# Fitting a nanobody to the strand edge of a DUF6504 protein

The edge of a β-strand offers backbone hydrogen bonds that almost any sequence could make, so recognition also requires side chains that suit the surrounding surface. On this target, a DUF6504 domain-containing protein from unclassified Chloroflexota, that surface mixed aromatic and aliphatic groups with acids and bases.

Target sequence: MKLFKSHKSVPSREPIRLLALHHGYFPRRFAWRGQNYAIDTVERAWTEVRSGGTVEGYRFRVRCAEGTFELLQEAASKRWYLIRGRAL

Starting nanobody (VHH): QVQLVESGGGLVQPGGSLRLSCAASGSDSRPFLMGWYRQAPGKQRELVAHITFFGNTGYADSVKGRFTISRDNAKNTVYLQMNSLKPEDTAVYYCNELAYSLRTGTYRSLRPYDSWGQGTQVTVSS

The two are predicted to dock like this:
């Protein structure tokens, strides 16, 4: 029997461009798929760590006029992503 | 969900010190934004201090210079060092994970008011 793991069960990270930060750490505005988004509220922020305690990234659940988005900044690269396909 | 347990309260004379602890458990992730509220009898709750994962802090005017918030990320614990305590600091103290409104510049607790638990009592009396 062959097991096929669905690609849809794994959260995807889509690169975004962060346009502004508040106090140097909270995302304030970002661009995604040709549209700019202004963040009204950081509804939740947390760190993700791997075994051994190393910080892998910073996650932000944010509220915009268009709805709620989850953003990730990778700790090492400082790159920003939108997280799709995962419920929190 | 993160479970938060406050401790370290007690009875102390004016001018004394106490250190409160807020231990977080039940999650692999560590809350980025944490704060301490207090509520005195007959008063509304007041956010007295907050701290980010990076160690950035802020304080209510009534406690600046006397209270220090800190965190130990390895222990997933947030502390409130309270020095030069006054009778008006008498309250139940609660720790919470916070949201932040960029539009209004204000903080709010992520937890519904009825889910804050017992907190830890601080009583400053001669």
């Amino acid at each position: 029997m062959k097991l096929f793991k669905s690609h849809k069960s794994v959260p995807s990270r889509e690169p975004i461009r962060l346009l502004a930060l508040h106090h140097g750490y909270f995302p304030r505005r970002f661009a995604w798929r040709g549209q700019n988004y202004a963040i009204d509220t950081v509804e939740r922020a947390w760190t993700e760590v791997r075994s051994g305690g190393t910080v892998e990234g910073y996650r932000f659940r944010v509220r915009c006029a268009e709805g709620t988005f989850e953003l990730l900044q990778e700790a090492a690269s400082k790159r920003w992503y939108l997280i799709r396909g995962r419920a929190l | 969900q993160v479970q938060l347990v406050e401790s370290g309260g007690g009875l102390v004379q004016p001018g004394g010190s106490l250190r409160l602890s807020c231990a977080a458990s039940g999650s692999d992730s560590r809350p980025f934004l944490m704060g301490w509220y207090r509520q005195a009898p007959g008063k509304q709750r007041e956010l007295v201090a907050h701290i980010t994962f990076f160690g950035n802090t802020g304080y209510a005017d009534s406690v600046k210079g006397r209270f220090t918030i800190s965190r130990d990320n390895a222990k997933n614990t947030v502390y409130l060092q309270m020095n030069s305590l006054k009778p008006e600091d008498t309250a139940v103290y609660y720790c919470n994970e916070l949201a932040y409104s960029l539009r209004t510049g204000t903080y709010r607790s992520l937890r519904p008011y009825d889910s804050w638990g017992q907190g830890t009592q601080v009583t400053v009396s001669s």

All structures and outcomes here were predicted computationally, and none was tested by experiment. Numbering runs sequentially along each chain, with no antibody scheme.

At the start, the binder's CDR3 paired its backbone with target D40 and V42, while CDR1 paired with target A45 and T47. CDR2 rested against the target's Y25 and Y58. Each variant carried mutations in the binder and was compared with the template, the best design up to that point.

## 1. L102R

L102R was predicted to be severely damaging. The CDR3 leucine had packed against target H22 and I39 while its backbone bonded to target D40. With arginine, no reliable binding arrangement emerged. A long, charged side chain probably suited this partly hydrophobic spot poorly.

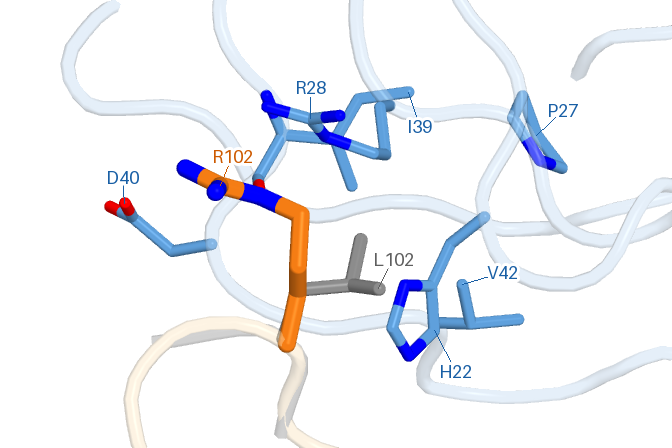
L102R near target H22, I39 and D40, with the old side chain in gray, the new one in orange and target residues in blue. These views use one predicted model apiece and draw its polar contacts as dashes; the text follows the consensus of the predictions, so the two can differ.

## 2. A99L

A99L ranked lower than the template. Like the alanine it replaced in CDR3, leucine touched only target E43. Its extra carbons found no new partner, and an acidic neighbor presumably offered little reward for added hydrophobic bulk.

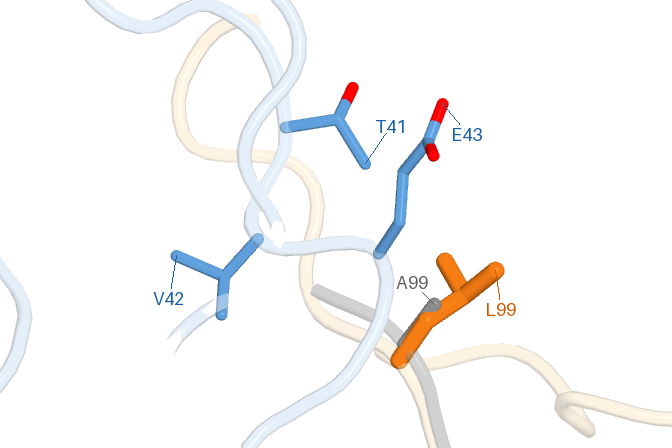
A99L beside target T41, V42 and E43.

## 3. A99P

Predicted binding was sharply reduced by A99P. Proline still met target E43, but binder T52, F53 and L110 lost their packing against target Y25, Y58 and R44, respectively. Proline restricts backbone geometry, and such scattered losses suggested that a local distortion had shifted the wider interface.

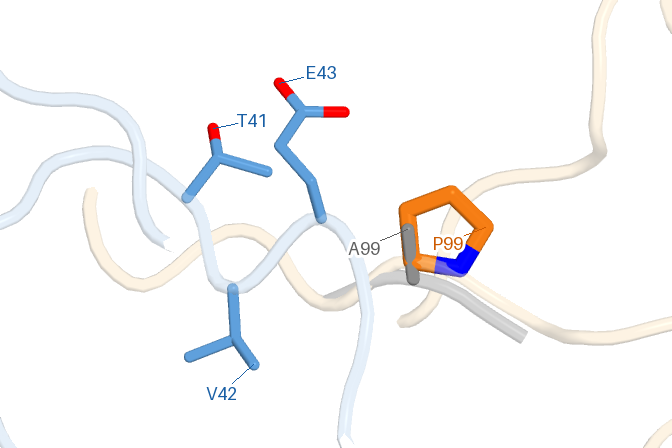
A99P with target T41, V42 and E43.

## 4. T52I

T52I was predicted to be advantageous and became the template. Both side chains at this CDR2 position packed against target Y25, but isoleucine replaced a hydroxyl with hydrocarbon, plausibly a better match for an aromatic ring. Binder F32 also reached target F60, although binder R108 came near the like-charged target R63.

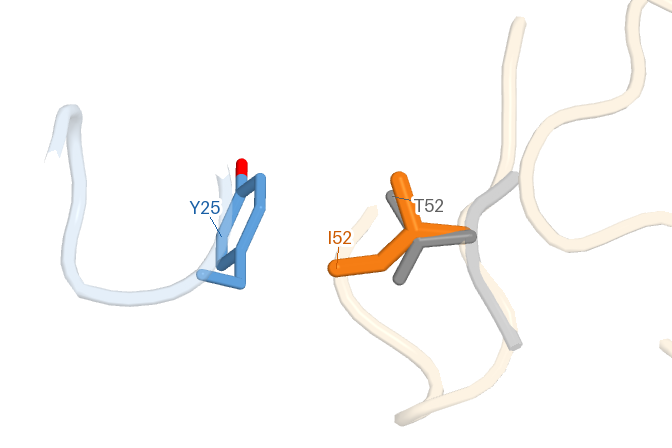
T52I against target Y25.

## 5. F54L/Y100T/R103N

F54L/Y100T/R103N ranked far lower. In CDR2, L54 kept target Y25 but lost Y58. In CDR3, T100 retained packing on target F26 and the backbone bond to V42, but lost both packing and hydrogen bonding with H22. Binder N103 hydrogen-bonded to target R28 and D40, replacing a backbone pairing with D40. The new polar contacts apparently could not offset the losses, though no single mutation could be blamed.

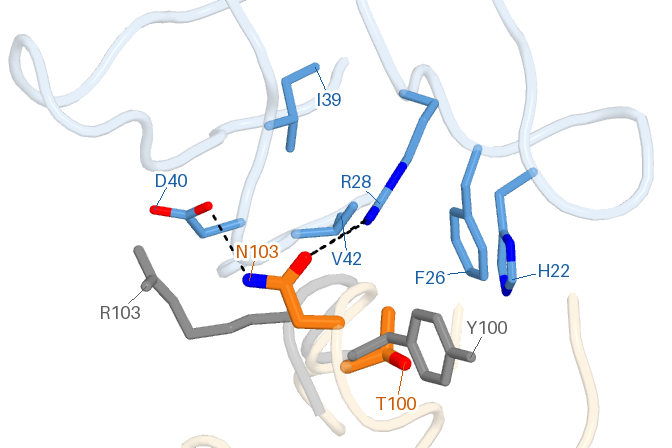
Y100T and R103N among target H22, F26, R28, D40 and V42.

## 6. L110I

L110I improved predicted binding and was carried forward alongside T52I. Either isomer at this CDR3 position packed against target R44, whose side chain has a hydrocarbon stem. The close approach of binder R108 to target R63 disappeared, so the altered branching may have settled the loop with less charge repulsion.

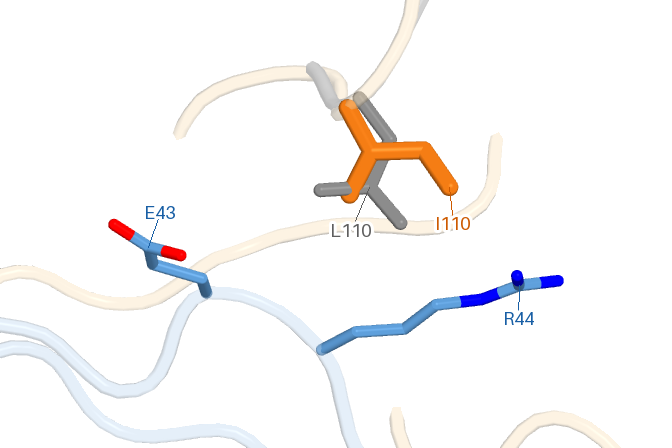
L110I next to target E43 and R44.

## 7. I52L/F54L/Y100T

I52L/F54L/Y100T was predicted to be strongly damaging. Binder L52 touched target Y25 and F26, as isoleucine did in the template, but L54 again lost target Y58. T100 kept only its backbone bond to target V42, and binder R103 no longer paired with target D40. Sharing F54L and Y100T with variant 5, this result suggested that at least one of those rings mattered, without showing which.

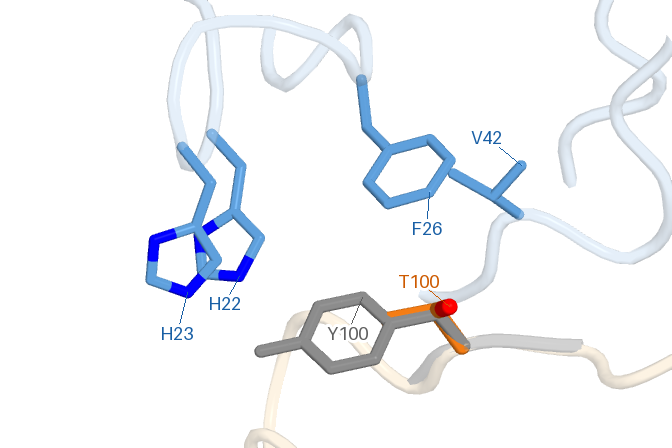
Y100T with target H22, H23, F26 and V42.

## 8. S29N

Predicted binding was essentially unchanged by S29N, so the template stayed. Asparagine lay against target W46 as the CDR1 serine had, and its amide gained no hydrogen bond. Binder R30 and I52 lost contact with target V49 and F26, respectively, at no evident cost.

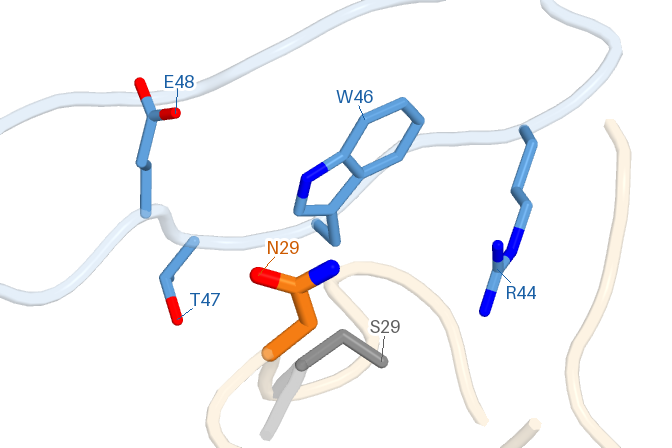
S29N near target W46, T47 and E48.

## 9. Y100F

Y100F was predicted to be tolerated, without displacing the template. Removing the hydroxyl eliminated the hydrogen bond to target H22, while the ring still packed against H22 and F26 and the backbone still paired with target V42. The hydroxyl therefore seemed dispensable, perhaps because a bond that competes with water brings little net gain.

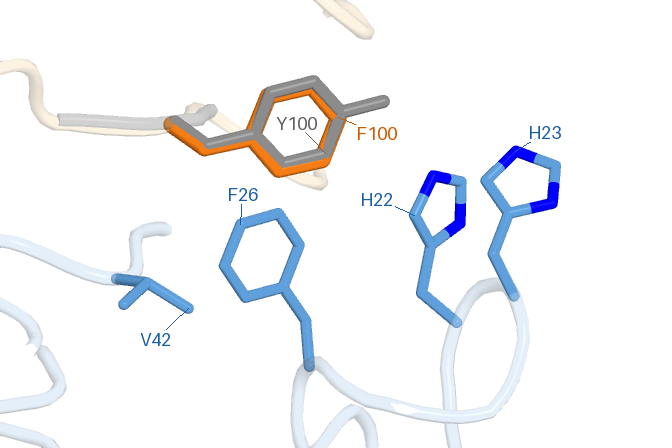
Y100F beside target H22, F26 and V42.

## 10. S29I/R30W/A99W

S29I/R30W/A99W ranked far below the template. In CDR1, I29 still touched target W46, and W30 preserved the backbone bond to target T47 and packing on V49. Binder W99 reached target T41 as well as E43. The contacts did not explain the drop; crowding at position 99 would fit variant 2, but the CDR1 mutations could also have contributed.

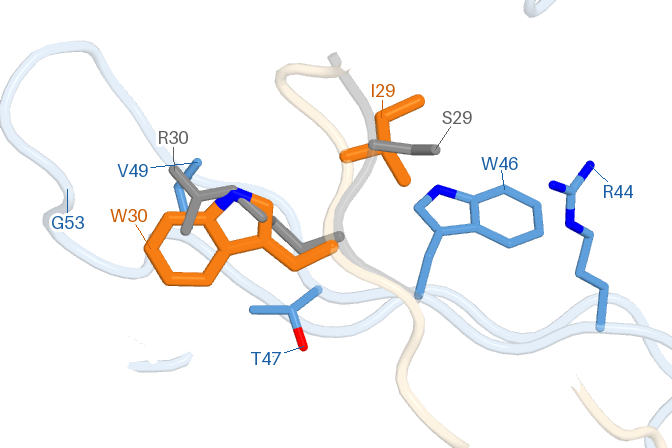
R30W and S29I near target W46, T47 and V49.

## 11. A99V

A99V greatly reduced predicted binding. Valine touched target E43 just as alanine had, so the contacts gave no explanation. It fared worse than the larger leucine, suggesting that bulk close to the backbone was especially awkward here, next to the pairing between binder Y100 and target V42.

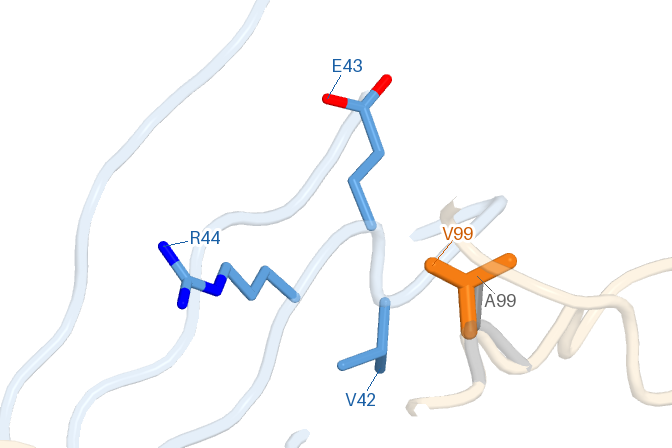
A99V alongside target V42, E43 and R44.

## 12. S29L

S29L ranked level with the template and was not retained. Leucine kept the contact with target W46 and extended to E48. Since polar and hydrophobic replacements performed alike, this CDR1 position probably lay at a permissive margin of the interface.

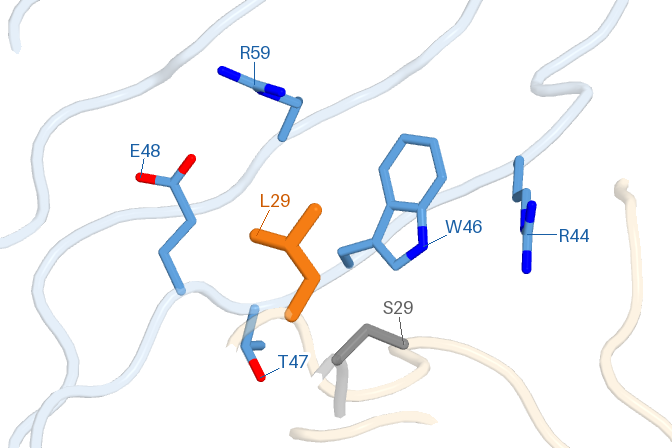
S29L near target W46 and E48.

## 13. D28I/I52T/G105D

D28I/I52T/G105D left predicted binding about the same, and the template stood. Binder I28 brushed target T47 and V49, where aspartate had made no lasting contact, while position 105 stayed clear of the target. Restoring T52 kept target Y25 but lost F26, and binder S29 gained a hydrogen bond to target E48. Given variant 4, the other mutations may have offset the reversal, or isoleucine's benefit may have depended on context.

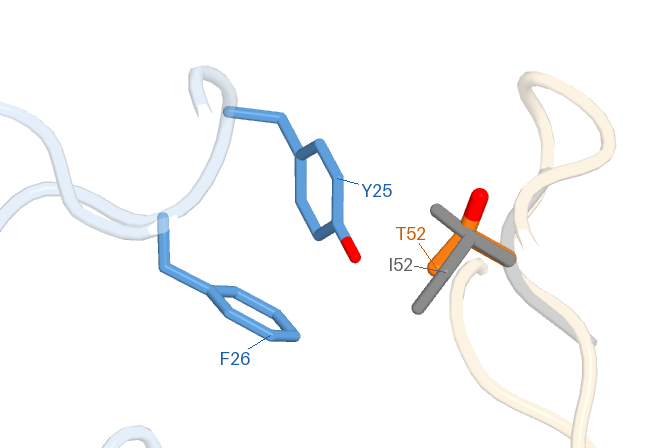
I52T with target Y25 and F26.

## 14. F32L

F32L was predicted to be tolerated but brought no gain and was not kept. This CDR1 phenylalanine had spanned target Y25, F26, A45, W46, Y58 and F60. Leucine gave up Y25 and F26, kept the rest, added T47 and preserved the backbone bond to A45. Hydrophobic filling thus appeared sufficient, even among aromatic neighbors.

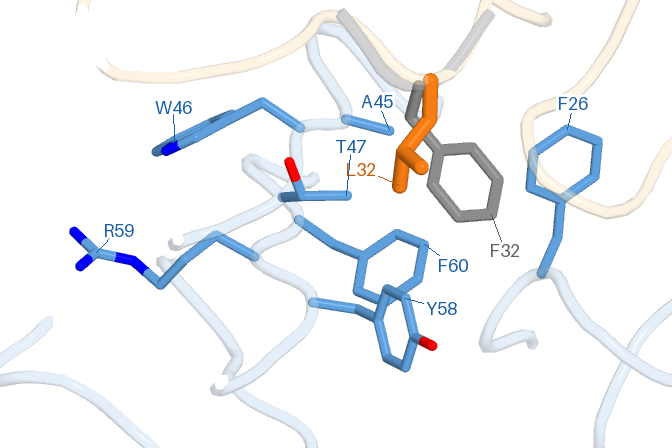
F32L among target F26, A45, W46, T47, Y58 and F60.

## 15. D28N/L33M/T57A

D28N/L33M/T57A ranked higher and became the template. In CDR1, M33 kept leucine's contact with target F26 and also reached V42, while N28 grazed target T47 and E48. Binder position 57 made no steady contact before or after. Flexible methionine may have filled the hydrophobic space better, and removing a negative charge near target E48 may have helped, but neither effect was isolated.

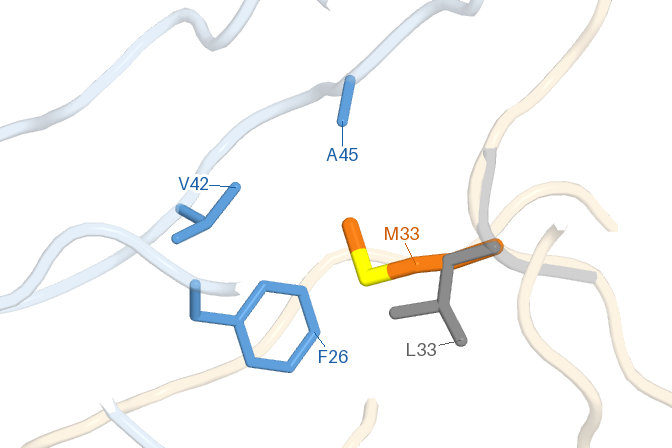
L33M with target F26, V42 and A45.

## 16. L102W

L102W was predicted to be highly damaging. Tryptophan kept leucine's contacts with target H22, I39 and D40, added F26 and R28, and hydrogen-bonded to the backbone of target P27. However, binder Y100 lost target H22 entirely, and binder R103 lost its backbone bond to target D40. The large ring apparently gained its contacts by displacing its neighbors.

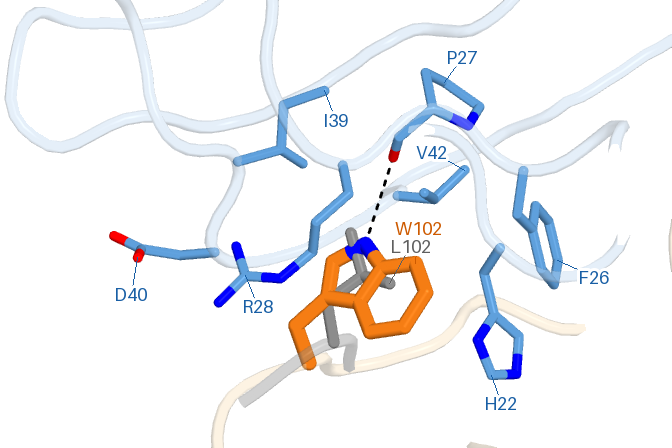
L102W amid target H22, F26, P27, R28, I39 and D40.

## 17. R30H/N56W/A99K

Predicted binding was reduced by R30H/N56W/A99K. Binder H30 preserved the contacts with target T47 and V49, and W56 in CDR2 lay on target Y25 as asparagine had. K99 formed a salt bridge with target E43, while binder E97 lost its packing on target R44. The new charge pair did not yield a net benefit, consistent with position 99 preferring a small residue, though the other mutations shared suspicion.

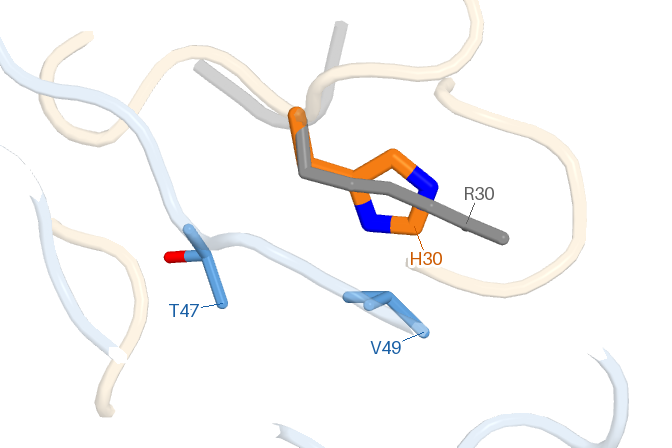
R30H beside target T47 and V49.

## 18. F32W/E97G/Y107M

F32W/E97G/Y107M ranked far lower, and no credible complex was predicted. Together the mutations enlarged binder F32 within its aromatic surroundings, removed the salt bridge from binder E97 to target R44, and replaced the ring of binder Y107 that had touched target F26. Crowding, lost charge pairing and lost packing were all plausible causes and could not be separated.

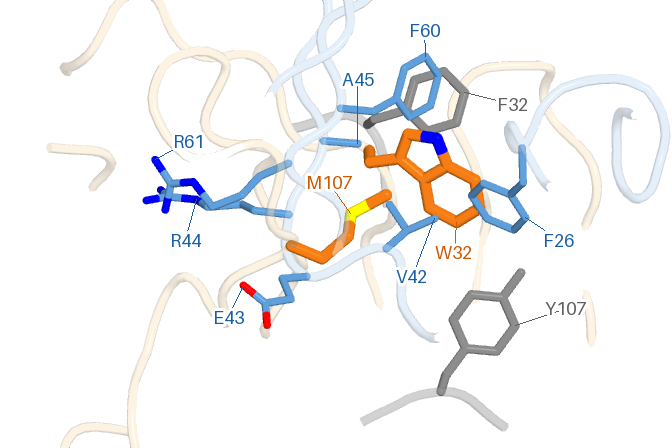
F32W and Y107M, with the variant laid onto the earlier design's pose, near target F26, R44, A45 and F60.

## The resulting design and its target

The best design was variant 15, carrying D28N/L33M/T52I/T57A/L110I. It ranked far higher than the starting nanobody, and its interface was predicted with confidence.

Final sequence: QVQLVESGGGLVQPGGSLRLSCAASGSNSRPFMMGWYRQAPGKQRELVAHIIFFGNAGYADSVKGRFTISRDNAKNTVYLQMNSLKPEDTAVYYCNELAYSLRTGTYRSIRPYDSWGQGTQVTVSS

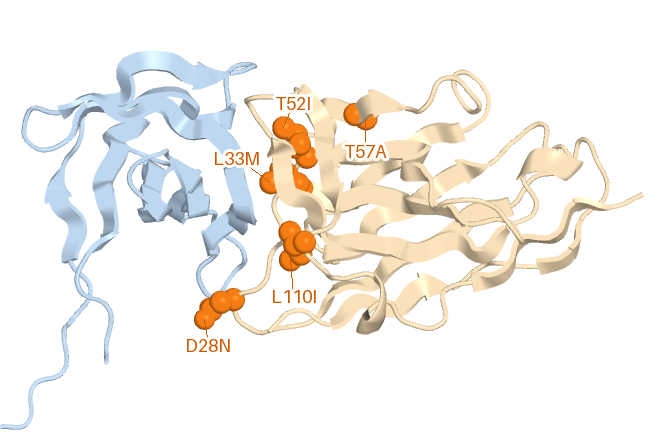
The whole final complex, with the target in pale blue, the binder in pale orange and side chains that differ from the start as orange spheres.

The predictions favored preserving the backbone pairing of binder R30, F32, Y100, L102 and R103 with the target strand running from D40 to T47. Around it, they favored hydrophobic side chains of fitting size: phenylalanine or leucine at binder position 32, isoleucine at 52 against target Y25, leucine at 102 by target H22 and I39, and isoleucine at 110 against target R44. Binder position 100 accepted either tyrosine or phenylalanine against target H22 and F26.

Binder M33, F53, F54, Y107 and the salt-bridging E97 also belonged to the modelled interface, although none was varied alone. Binder position 29 offered some freedom, whereas position 99 was best left as alanine. The changes to avoid, according to the predictions, were bulk or proline at 99, arginine or tryptophan at 102, and removal of the rings at 54 and 100 together.